# Nanobody design against a Cupriavidus DUF2147 domain-containing protein

Target, a DUF2147 domain-containing protein from Cupriavidus: MDRIRLLLLLTFTALHPLAWAAELSESDAGTYEWLKEDRTPMGVLYRFSRSGNKWVAFGKLPGKDWKAVSCDPGCEYRNSTAKEIQTYFPPSFREHNELACIQNMAQVFCRFTPVNEPRSRGYIFIVLVTGKPLPVRTRRLN

Starting nanobody binder, numbered sequentially along the chain: QVQLQESGGGLVQPGGSLRLSCAASGTIVSLVPMGWYRQAPGKERELVASISPDGSTYYAESVEGRFTISRDNVKNTLYLQMNSLKPEDTAMYYCRDFVFGSWGQGTQVTVSS

Computed backbone of the complex, before any changes:
Amino acid sequence: MDRIRLLLLLTFTALHPLAWAAELSESDAGTYEWLKEDRTPMGVLYRFSRSGNKWVAFGKLPGKDWKAVSCDPGCEYRNSTAKEIQTYFPPSFREHNELACIQNMAQVFCRFTPVNEPRSRGYIFIVLVTGKPLPVRTRRLN
Amino acid sequence: QVQLQESGGGLVQPGGSLRLSCAASGTIVSLVPMGWYRQAPGKERELVASISPDGSTYYAESVEGRFTISRDNVKNTLYLQMNSLKPEDTAMYYCRDFVFGSWGQGTQVTVSS
């Protein structure tokens, strides 16, 4: 009786989806650009690198120099939780892609890797301003 | 270096209107997420309104329908039009650049009879 009930609980927990949030790694460091809806450059660049266990980012606007992404407490990049990632992407996208994201209070930077074609991985930014998340088309430059 | 300068605050009666301005340099208000925060005495700063590069806006429930965020790309300036002001809108108002994390020095809004 109790062993059968325990086995049924284990089978229900075996159906529970595992956390799919992978982590960004050194290979994701690089320079990225924001694109307009028509896929032409918006002129906004971000450069990410690893420094120890931290992600460090610099941004560049048209006609301006590179500047460190900085803010008050809570603006450091951290790994996004699986729960947070579920709020950024529709279920159909999450089902077809492995997602790894970092975020601060203002934006999310994600790698998506299609489960059926892993070599077609890409990157996307999501603007967070405590409203509806806004995805931004993105291209890796190096 | 990003610099943000707020202006347009003041003393106003309940039901009145004010327009706040945030003159920006070192950033481009049309290309980064921008927002307005407020802080009443003894309270934490709270997001009031924000605008994303594509023009999408967000408003806190307490101000929706009364406040309007906008920007002028030529002047590189962010605005907050505040209508139907209430005593609970009394606070120091700050603009912010979300990418570089910069804050302005703030402008005081006081709503009292």
């Amino acid at each position: 009786m109790d062993r059968i009930r325990l086995l049924l609980l284990l089978t229900f927990t075996a159906l529970h989806p595992l956390a799919w949030a992978a982590e960004l790694s050194e290979s994701d460091a690089g320079t990225y650009e924001w694109l307009k809806e028509d896929r032409t450059p918006m002129g906004v660049l971000y450069r990410f690198s690893r420094s120890g266990n931290k992600w460090v980012a610099f941004g560049k606007l048209p006609g301006k120099d590179w500047k460190a992404v900085s803010c008050d407490p809570g603006c450091e990049y951290r790994n996004s939780t699986a729960k947070e990632i579920q709020t950024y992407f529709p279920p159909s996208f999450r089902e077809h892609n492995e997602l790894a994201c970092i975020q601060n209070m203002a934006q999310v930077f994600c790698r998506f890797t299609p489960v059926n074609e892993p070599r077609s991985r890409g990157y996307i930014f999501i603007v967070l301003v405590t409203g509806k998340p806004l995805p931004v088309r993105t291209r890796r430059l190096n | 270096q990003v610099q943000l300068q707020e202006s347009g605050g003041g003393l106003v009666q309940p039901g009145g209107s004010l327009r706040l301005s945030c003159a920006a340099s070192g950033t481009i208000v049309s290309l980064v997420p921008m927002g307005w925060y407020r802080q009443a005495p003894g309270k934490e700063r709270e997001l009031v309104a924000s605008i994303s590069p594509d023009g999408s806006t967000y408003y806190a429930e307490s101000v929706e329908g009364r406040f309007t965020i906008s920007r002028d790309n030529v002047k590189n300036t962010l605005y907050l039009q505040m209508n139907s002001l209430k005593p609970e809108d009394t606070a120091m108002y700050y603009c912010r650049d979300f990418v570089f994390g910069s804050w302005g020095q703030g402008t005081q809004v006081t709503v009292s009879s």

All structures and binding effects described here were computed, not measured.

## The three CDR loops

The first mutant combined Ile28Phe in the binder's CDR1 with Arg96Phe and Gly101His in CDR3, and it was disfavored by the calculation relative to the starting design. Ile28 had rested against target Leu61, while binder Arg96 had only grazed target Asp72 and Met105, and binder Gly101 target Ser70. The mutant could not be placed reliably on the target, so its contacts offered no explanation. The starting design remained the running best.

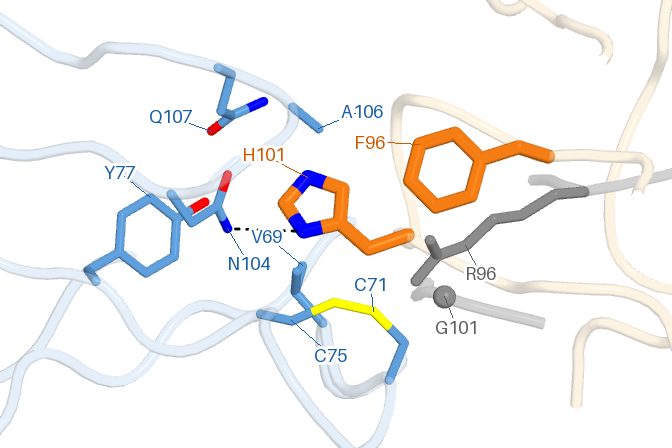
Gly101His and Arg96Phe near target Val69, Cys75, Asn104 and Ala106, with old side chains in gray, new ones in orange and target residues in blue. In every panel, a dashed line is a polar contact in that particular model; some don't hold up in repeat predictions, and the text doesn't count them.

With Ser52Val and Asp54Tyr in CDR2, computed binding went up. Both original residues had been on the fringe of target Leu134. The new Val52 packed against that leucine, and Tyr54 reached target Lys36 and Met42, although binder Leu47 lost touch with target Thr130. Replacing small polar groups with more nonpolar surface probably suited these partners, including the hydrocarbon stem of the lysine. The pair became the running best, with the share of each substitution unknown.

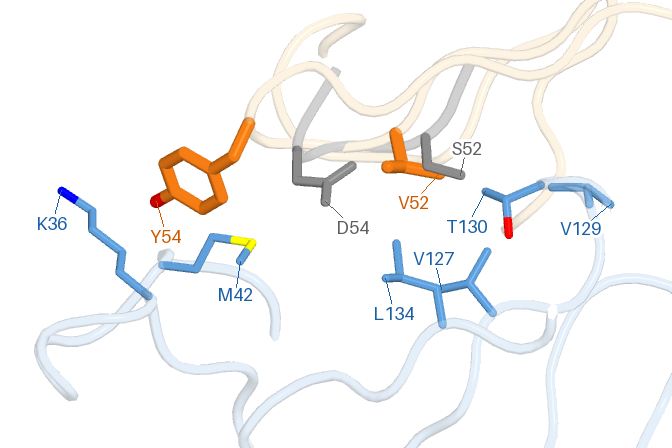
Ser52Val and Asp54Tyr beside target Lys36, Met42 and Leu134.

Arg96Met and Val99Phe, both in CDR3, were together expected to enhance affinity. Met96 kept the arginine's contact with target Met105 and added target Ala106. Val99 had packed only on target Tyr46, whereas Phe99 also met target Trp34, Val44, Gly59 and Leu61, and formed backbone hydrogen bonds to target Tyr46 and Gln107. Elsewhere, binder Ile28 reached target Lys64, and binder Leu47 settled on target Val129 and Thr130. The ring appeared to fill a hydrophobic hollow too large for valine, though removing the charge at 96 may also have helped. Both substitutions were carried forward.

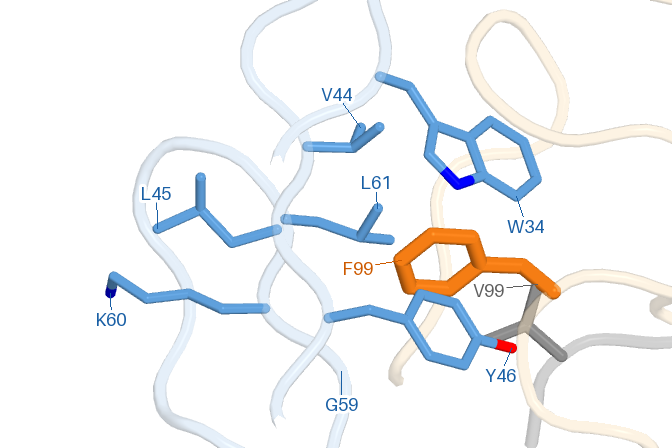
Val99Phe among target Trp34, Val44, Tyr46, Gly59 and Leu61.

## The surfaces around target Val129 and Leu61

The modelled interaction got weaker with Tyr58Asp in CDR2 and Phe98Ile in CDR3. Tyr58 had leaned on target Thr130. The aspartate kept that contact, touched target Val129 and made hydrogen bonds to target Thr130 and Gly131. Ile98, however, retained target Ala106 and the backbone bond to target Gln107 while giving up the phenylalanine's packing on target Val127, Leu128 and Val129. Binder Met96 also left target Met105. The added hydrogen bonds may have been too little to pay for the lost hydrophobic cover, and the running best was unchanged.

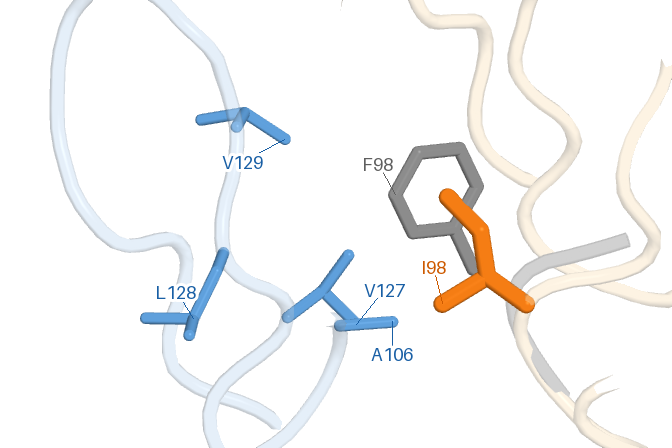
Phe98Ile next to target Ala106, Val127, Leu128 and Val129.

Gly26Ser in CDR1 together with Ser50Tyr in CDR2 was strongly disfavored by the calculation. In the running best, Gly26 had just brushed target Lys67, and Ser50 had sat at the edge of target Val129 and Thr130. No dependable binding pose emerged for the mutant. Crowding by the tyrosine or the loss of glycine's backbone freedom could have been responsible, and neither substitution was kept.

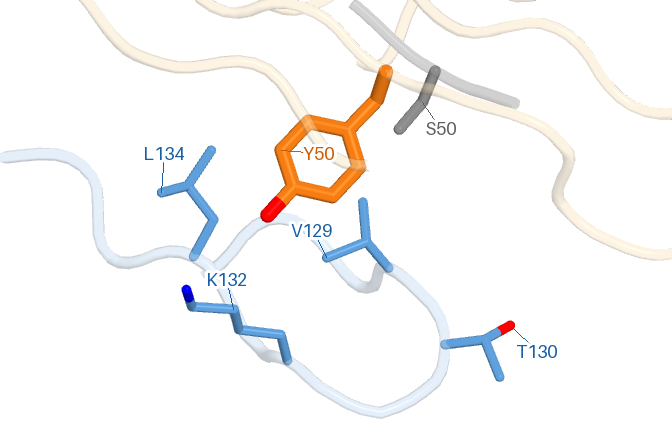
Ser50Tyr near target Val129, Thr130, Lys132 and Leu134.

A mutant carrying Ile28Val and Val32Tyr in CDR1 and Phe98Met in CDR3 made the modelled interface deteriorate sharply. The shorter Val28 lost target Lys64 and barely reached target Leu61, while Tyr32 simply took over the valine's contact with that leucine. Met98 held target Ala106 and Val127 but not Leu128 or Val129. Binder Leu31, Met96 and Phe99 also lost packing, and new contacts from binder Gly26, Tyr37 and Arg45 evidently did not compensate. Both hydrophobic surfaces seemed less well covered, and the mutant was dropped.

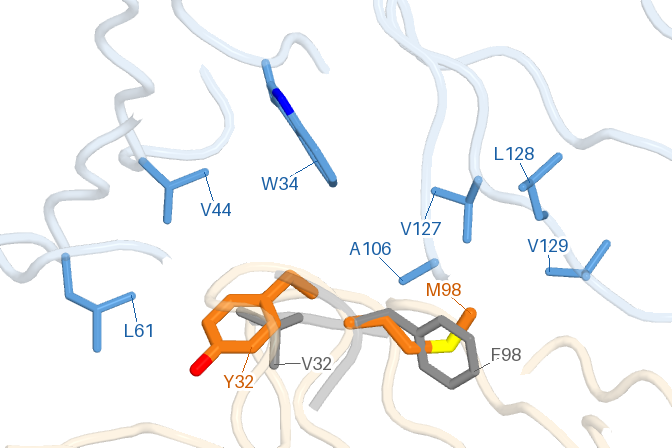
Phe98Met and Val32Tyr with target Leu61, Ala106, Val127 and Val129.

Ser50Met, tested alone, was expected to reduce affinity. The methionine packed on target Val127 and Val129, where the serine had made only glancing contact, and binder Tyr58 gained target Leu134. Yet binder Val32 came off target Leu61, binder Leu47 off target Thr130, and binder Phe98 off target Leu128. A larger side chain here may have improved its own packing by displacing other parts of the binder, which would also fit the earlier Tyr50 mutant. Ser50 stayed.

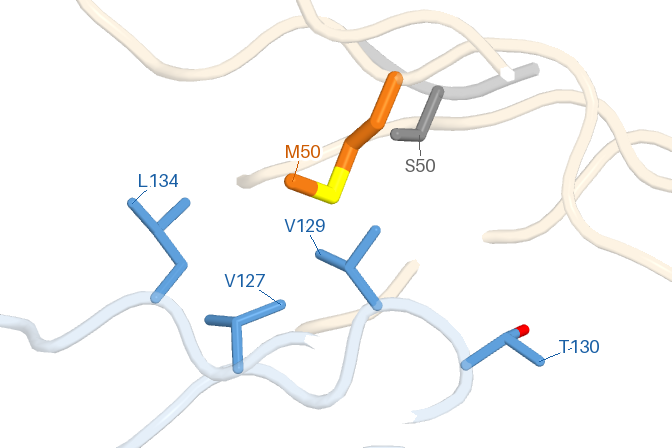
Ser50Met facing target Val127, Val129, Thr130 and Leu134.

## CDR3 and the flanking loops

Computed binding went down with the single CDR3 substitution Phe100Trp. Tryptophan preserved the packing on target Gly59, Leu61 and Lys67 and added target Val69. However, the main-chain hydrogen bond between binder residue 100 and target Ser70 disappeared, as did the contact of binder Ile28 with target Lys64. The bigger ring may have pushed the loop slightly out of register. It was not adopted.

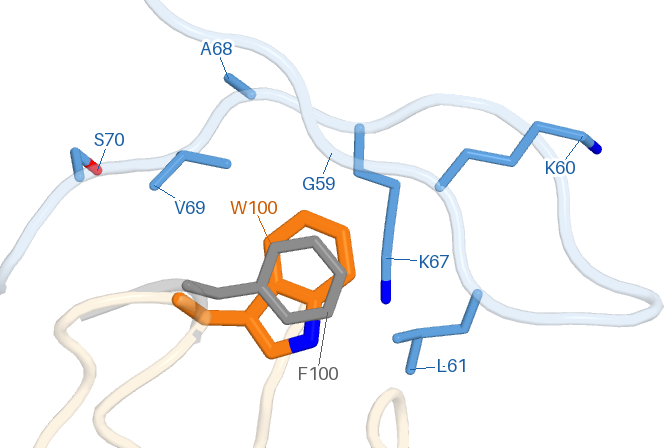
Phe100Trp beside target Gly59, Leu61, Lys67, Val69 and Ser70.

The neighboring substitutions Phe99Tyr and Phe100Ile were expected to reduce affinity greatly. The two phenylalanines had shared the surface around target Gly59 and Leu61, and both had made backbone hydrogen bonds. The mutant had no trustworthy pose. A hydroxyl forced into the hydrophobic hollow at 99 was one plausible cause, but the change at 100 could not be excluded. The running best stood.

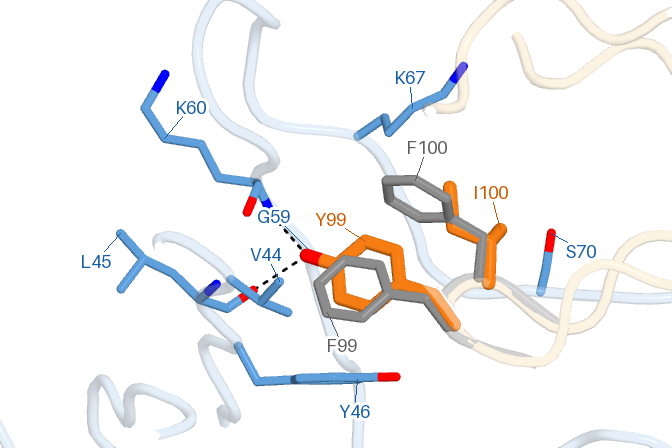
Phe99Tyr and Phe100Ile near target Val44, Tyr46, Gly59, Lys67 and Ser70.

The modelled interface improved with Gly101Leu alone. Glycine had offered a main-chain hydrogen bond to target Cys71, which leucine traded for packing on target Val69 and Gln107. Binder Tyr37 gained target Met105, and binder Tyr58 gained target Val129 and Leu134, while binder Ile28, Val32 and Phe98 shed some packing. Filling space that glycine had left empty apparently outweighed those losses. This mutant became the running best.

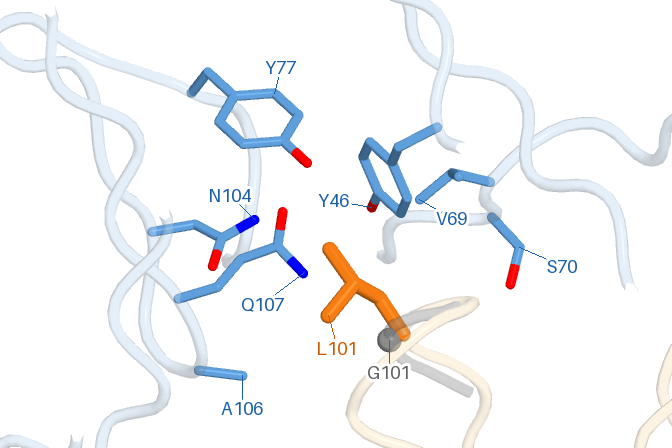
Gly101Leu near target Val69, Asn104, Ala106 and Gln107.

Gly55Asp and Ser56Arg in CDR2, combined with Phe100Thr in CDR3, were favored by the calculation. Position 55 had no stable target contact before or after. Arg56, unlike the serine, reached the target, forming a salt bridge with its Glu37 and lying against its Leu134. Thr100 kept only target Lys67, giving up the phenylalanine's other packing and its backbone bond.

The binder also shifted on the target. Binder Ser50 bonded to the backbone of target Val129, binder Val52 reached target Val127 and binder Val32 regained target Leu61, while binder Tyr37, Leu47 and Pro53 lost contacts. The charge pairing was an attractive explanation, but it could not be separated from the new pose or the smaller residue at 100. All three substitutions were carried forward.

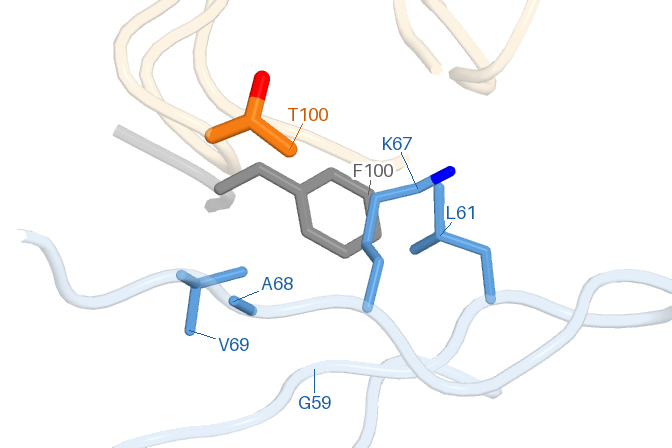
Phe100Thr beside target Gly59, Leu61, Lys67 and Val69.

Computed binding was essentially unchanged by Thr27Ser in CDR1 with Leu101Tyr in CDR3. Position 27 was marginal either way, skimming target Leu61. In the shifted pose, Leu101 had packed on target Cys75 and Met105. The tyrosine kept both, added target Val69, Asn104 and Ala106, and hydrogen-bonded to that asparagine. The contacts did not explain why this brought no gain, and the running best was retained.

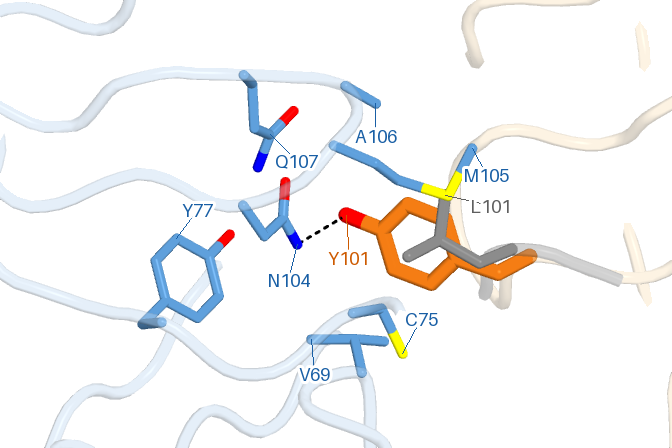
Leu101Tyr among target Val69, Cys75, Asn104, Met105 and Ala106.

## The faces around target Trp34 and Leu61

With Val32Phe in CDR1 and Phe99Tyr in CDR3, the modelled interaction got much weaker. Val32 had touched target Leu61, and Phe99 had been nestled among target Val44, Tyr46, Gly59, Lys60, Leu61 and Val69. The calculation found no convincing pose. Tyr99 and an aromatic residue at 32 had each appeared in an earlier strongly disfavored mutant, so either could have been at fault. Both were discarded.

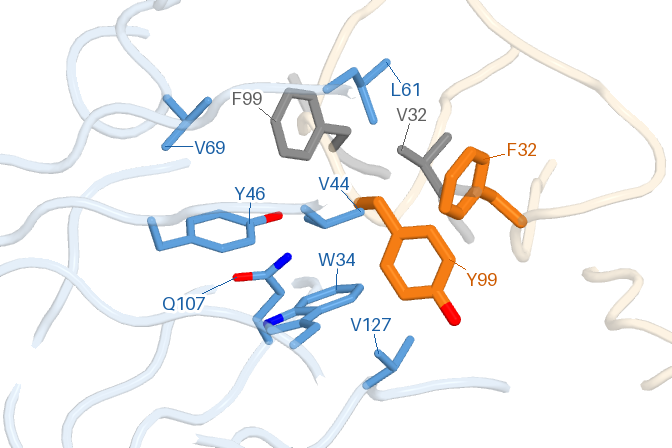
Phe99Tyr and Val32Phe with target Trp34, Val44, Tyr46, Leu61 and Val69.

Pro33Met, Tyr58Arg and Leu101Ile, one in each CDR, lowered computed binding. Met33 kept the proline's contacts with target Trp34 and Val127 and extended to target Ala106 and Gln107. Arg58 packed on target Thr130 and Gly131 as the tyrosine had, adding a hydrogen bond to the threonine's backbone, and Ile101 had the same partners as leucine. The only packing lost was between binder Val52 and target Leu134, so the contacts explained little. Giving up proline's rigidity may have carried a cost. The mutant was not kept.

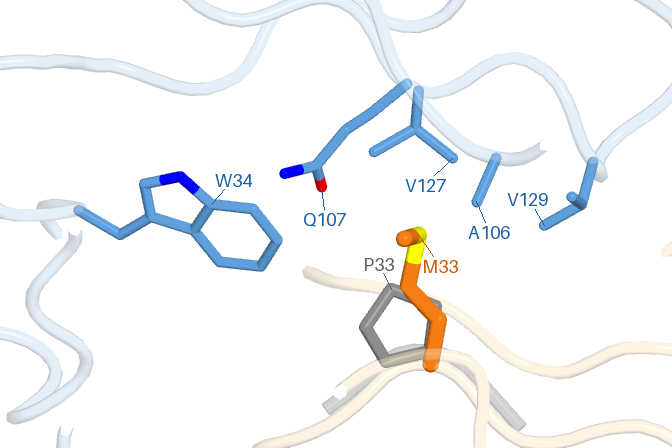
Pro33Met near target Trp34, Ala106, Gln107 and Val127.

The modelled interface deteriorated markedly with Ile28Gly in CDR1 and Leu101Val in CDR3. Val101 still touched target Cys75 and Met105, but glycine abandoned the isoleucine's hold on target Leu61, Pro62 and Lys64. Binder Leu31 also left target Pro62, binder Val52 left target Val127, and binder Ser50 lost its hydrogen bond, despite some new packing around target Val129 and Thr130. The loosening of CDR1 seemed the likelier cause, though it was not isolated. The running best stayed as it was.

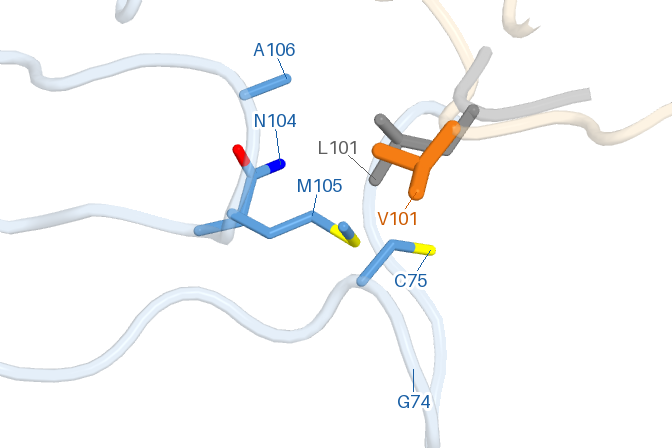
Leu101Val beside target Cys75, Asn104, Met105 and Ala106.

Pro53Phe in CDR2 with Phe98Tyr in CDR3 sent computed binding far down. Phe53 kept the proline's contacts with target Trp34 and Val136 but exchanged target Val127 for Met42 and Leu134. Binder Val52 also lost target Val127, and binder Tyr54 stopped packing on target Glu37, its hydrogen bond moving from the backbone of target Leu35 to that of Glu37. Tyr98 had the same partners as before, target Ala106 and Val129. A reshaped CDR2 or a hydroxyl in nonpolar surroundings could account for the result, and neither substitution was adopted.

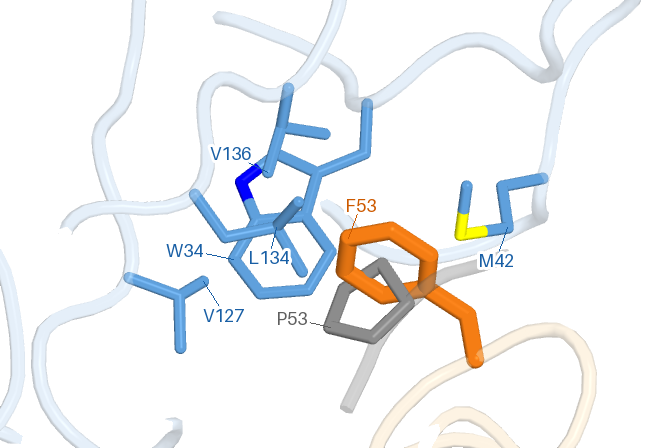
Pro53Phe among target Trp34, Met42, Val127, Leu134 and Val136.

## The interface as a whole

The best design overall carried Ser52Val, Asp54Tyr, Gly55Asp, Ser56Arg, Arg96Met, Val99Phe, Phe100Thr and Gly101Leu. It was predicted to bind far better than the starting nanobody, with a confidently modelled interface.

Final sequence: QVQLQESGGGLVQPGGSLRLSCAASGTIVSLVPMGWYRQAPGKERELVASIVPYDRTYYAESVEGRFTISRDNVKNTLYLQMNSLKPEDTAMYYCMDFFTLSWGQGTQVTVSS

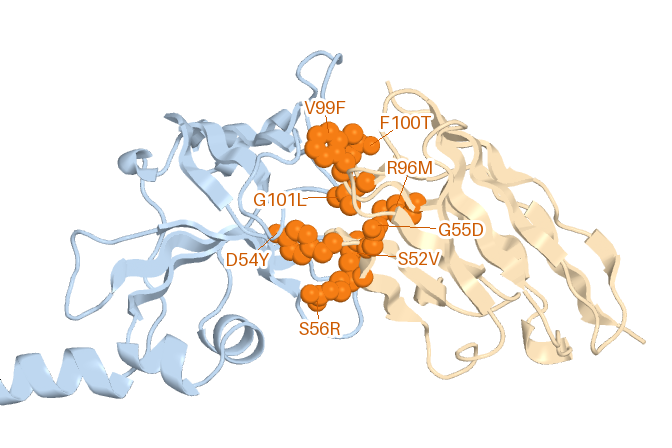
The whole final complex, with the target in pale blue, the binder in pale orange and the side chains that differ from the start as orange spheres.

The predictions favored a largely hydrophobic CDR3. Binder Phe99 filled the hollow by target Val44, Tyr46 and Leu61, binder Phe98 covered target Ala106 and Val129, and binder Met96 and Leu101 met target Met105. Position 101 did better with leucine than with glycine and also appeared to accept tyrosine, while position 100 did not need a ring.

In CDR2, the calculation favored compact Val52 and Pro53 against target Val127, Tyr54 along target Lys36 and Glu37, and a positive Arg56 paired with that glutamate. A small Ser50 bonded to the backbone of target Val129, and binder Tyr58 covered target Thr130 and Gly131. In CDR1, aliphatic Ile28, Leu31 and Val32 held the target loop around Leu61 and Pro62, with binder Pro33 on target Trp34.

The clearest things to avoid, according to the predictions, were methionine at binder position 50 and tryptophan at 100, each disfavored on its own. Tyrosine at 50, 98 or 99, smaller residues at 28 or 98, aromatic rings at 28 or 32, and replacement of Pro33, Pro53 or Tyr58 were disfavored only in combinations, so those warnings were less certain. Extra contacts at one position were often not favored when packing elsewhere was lost.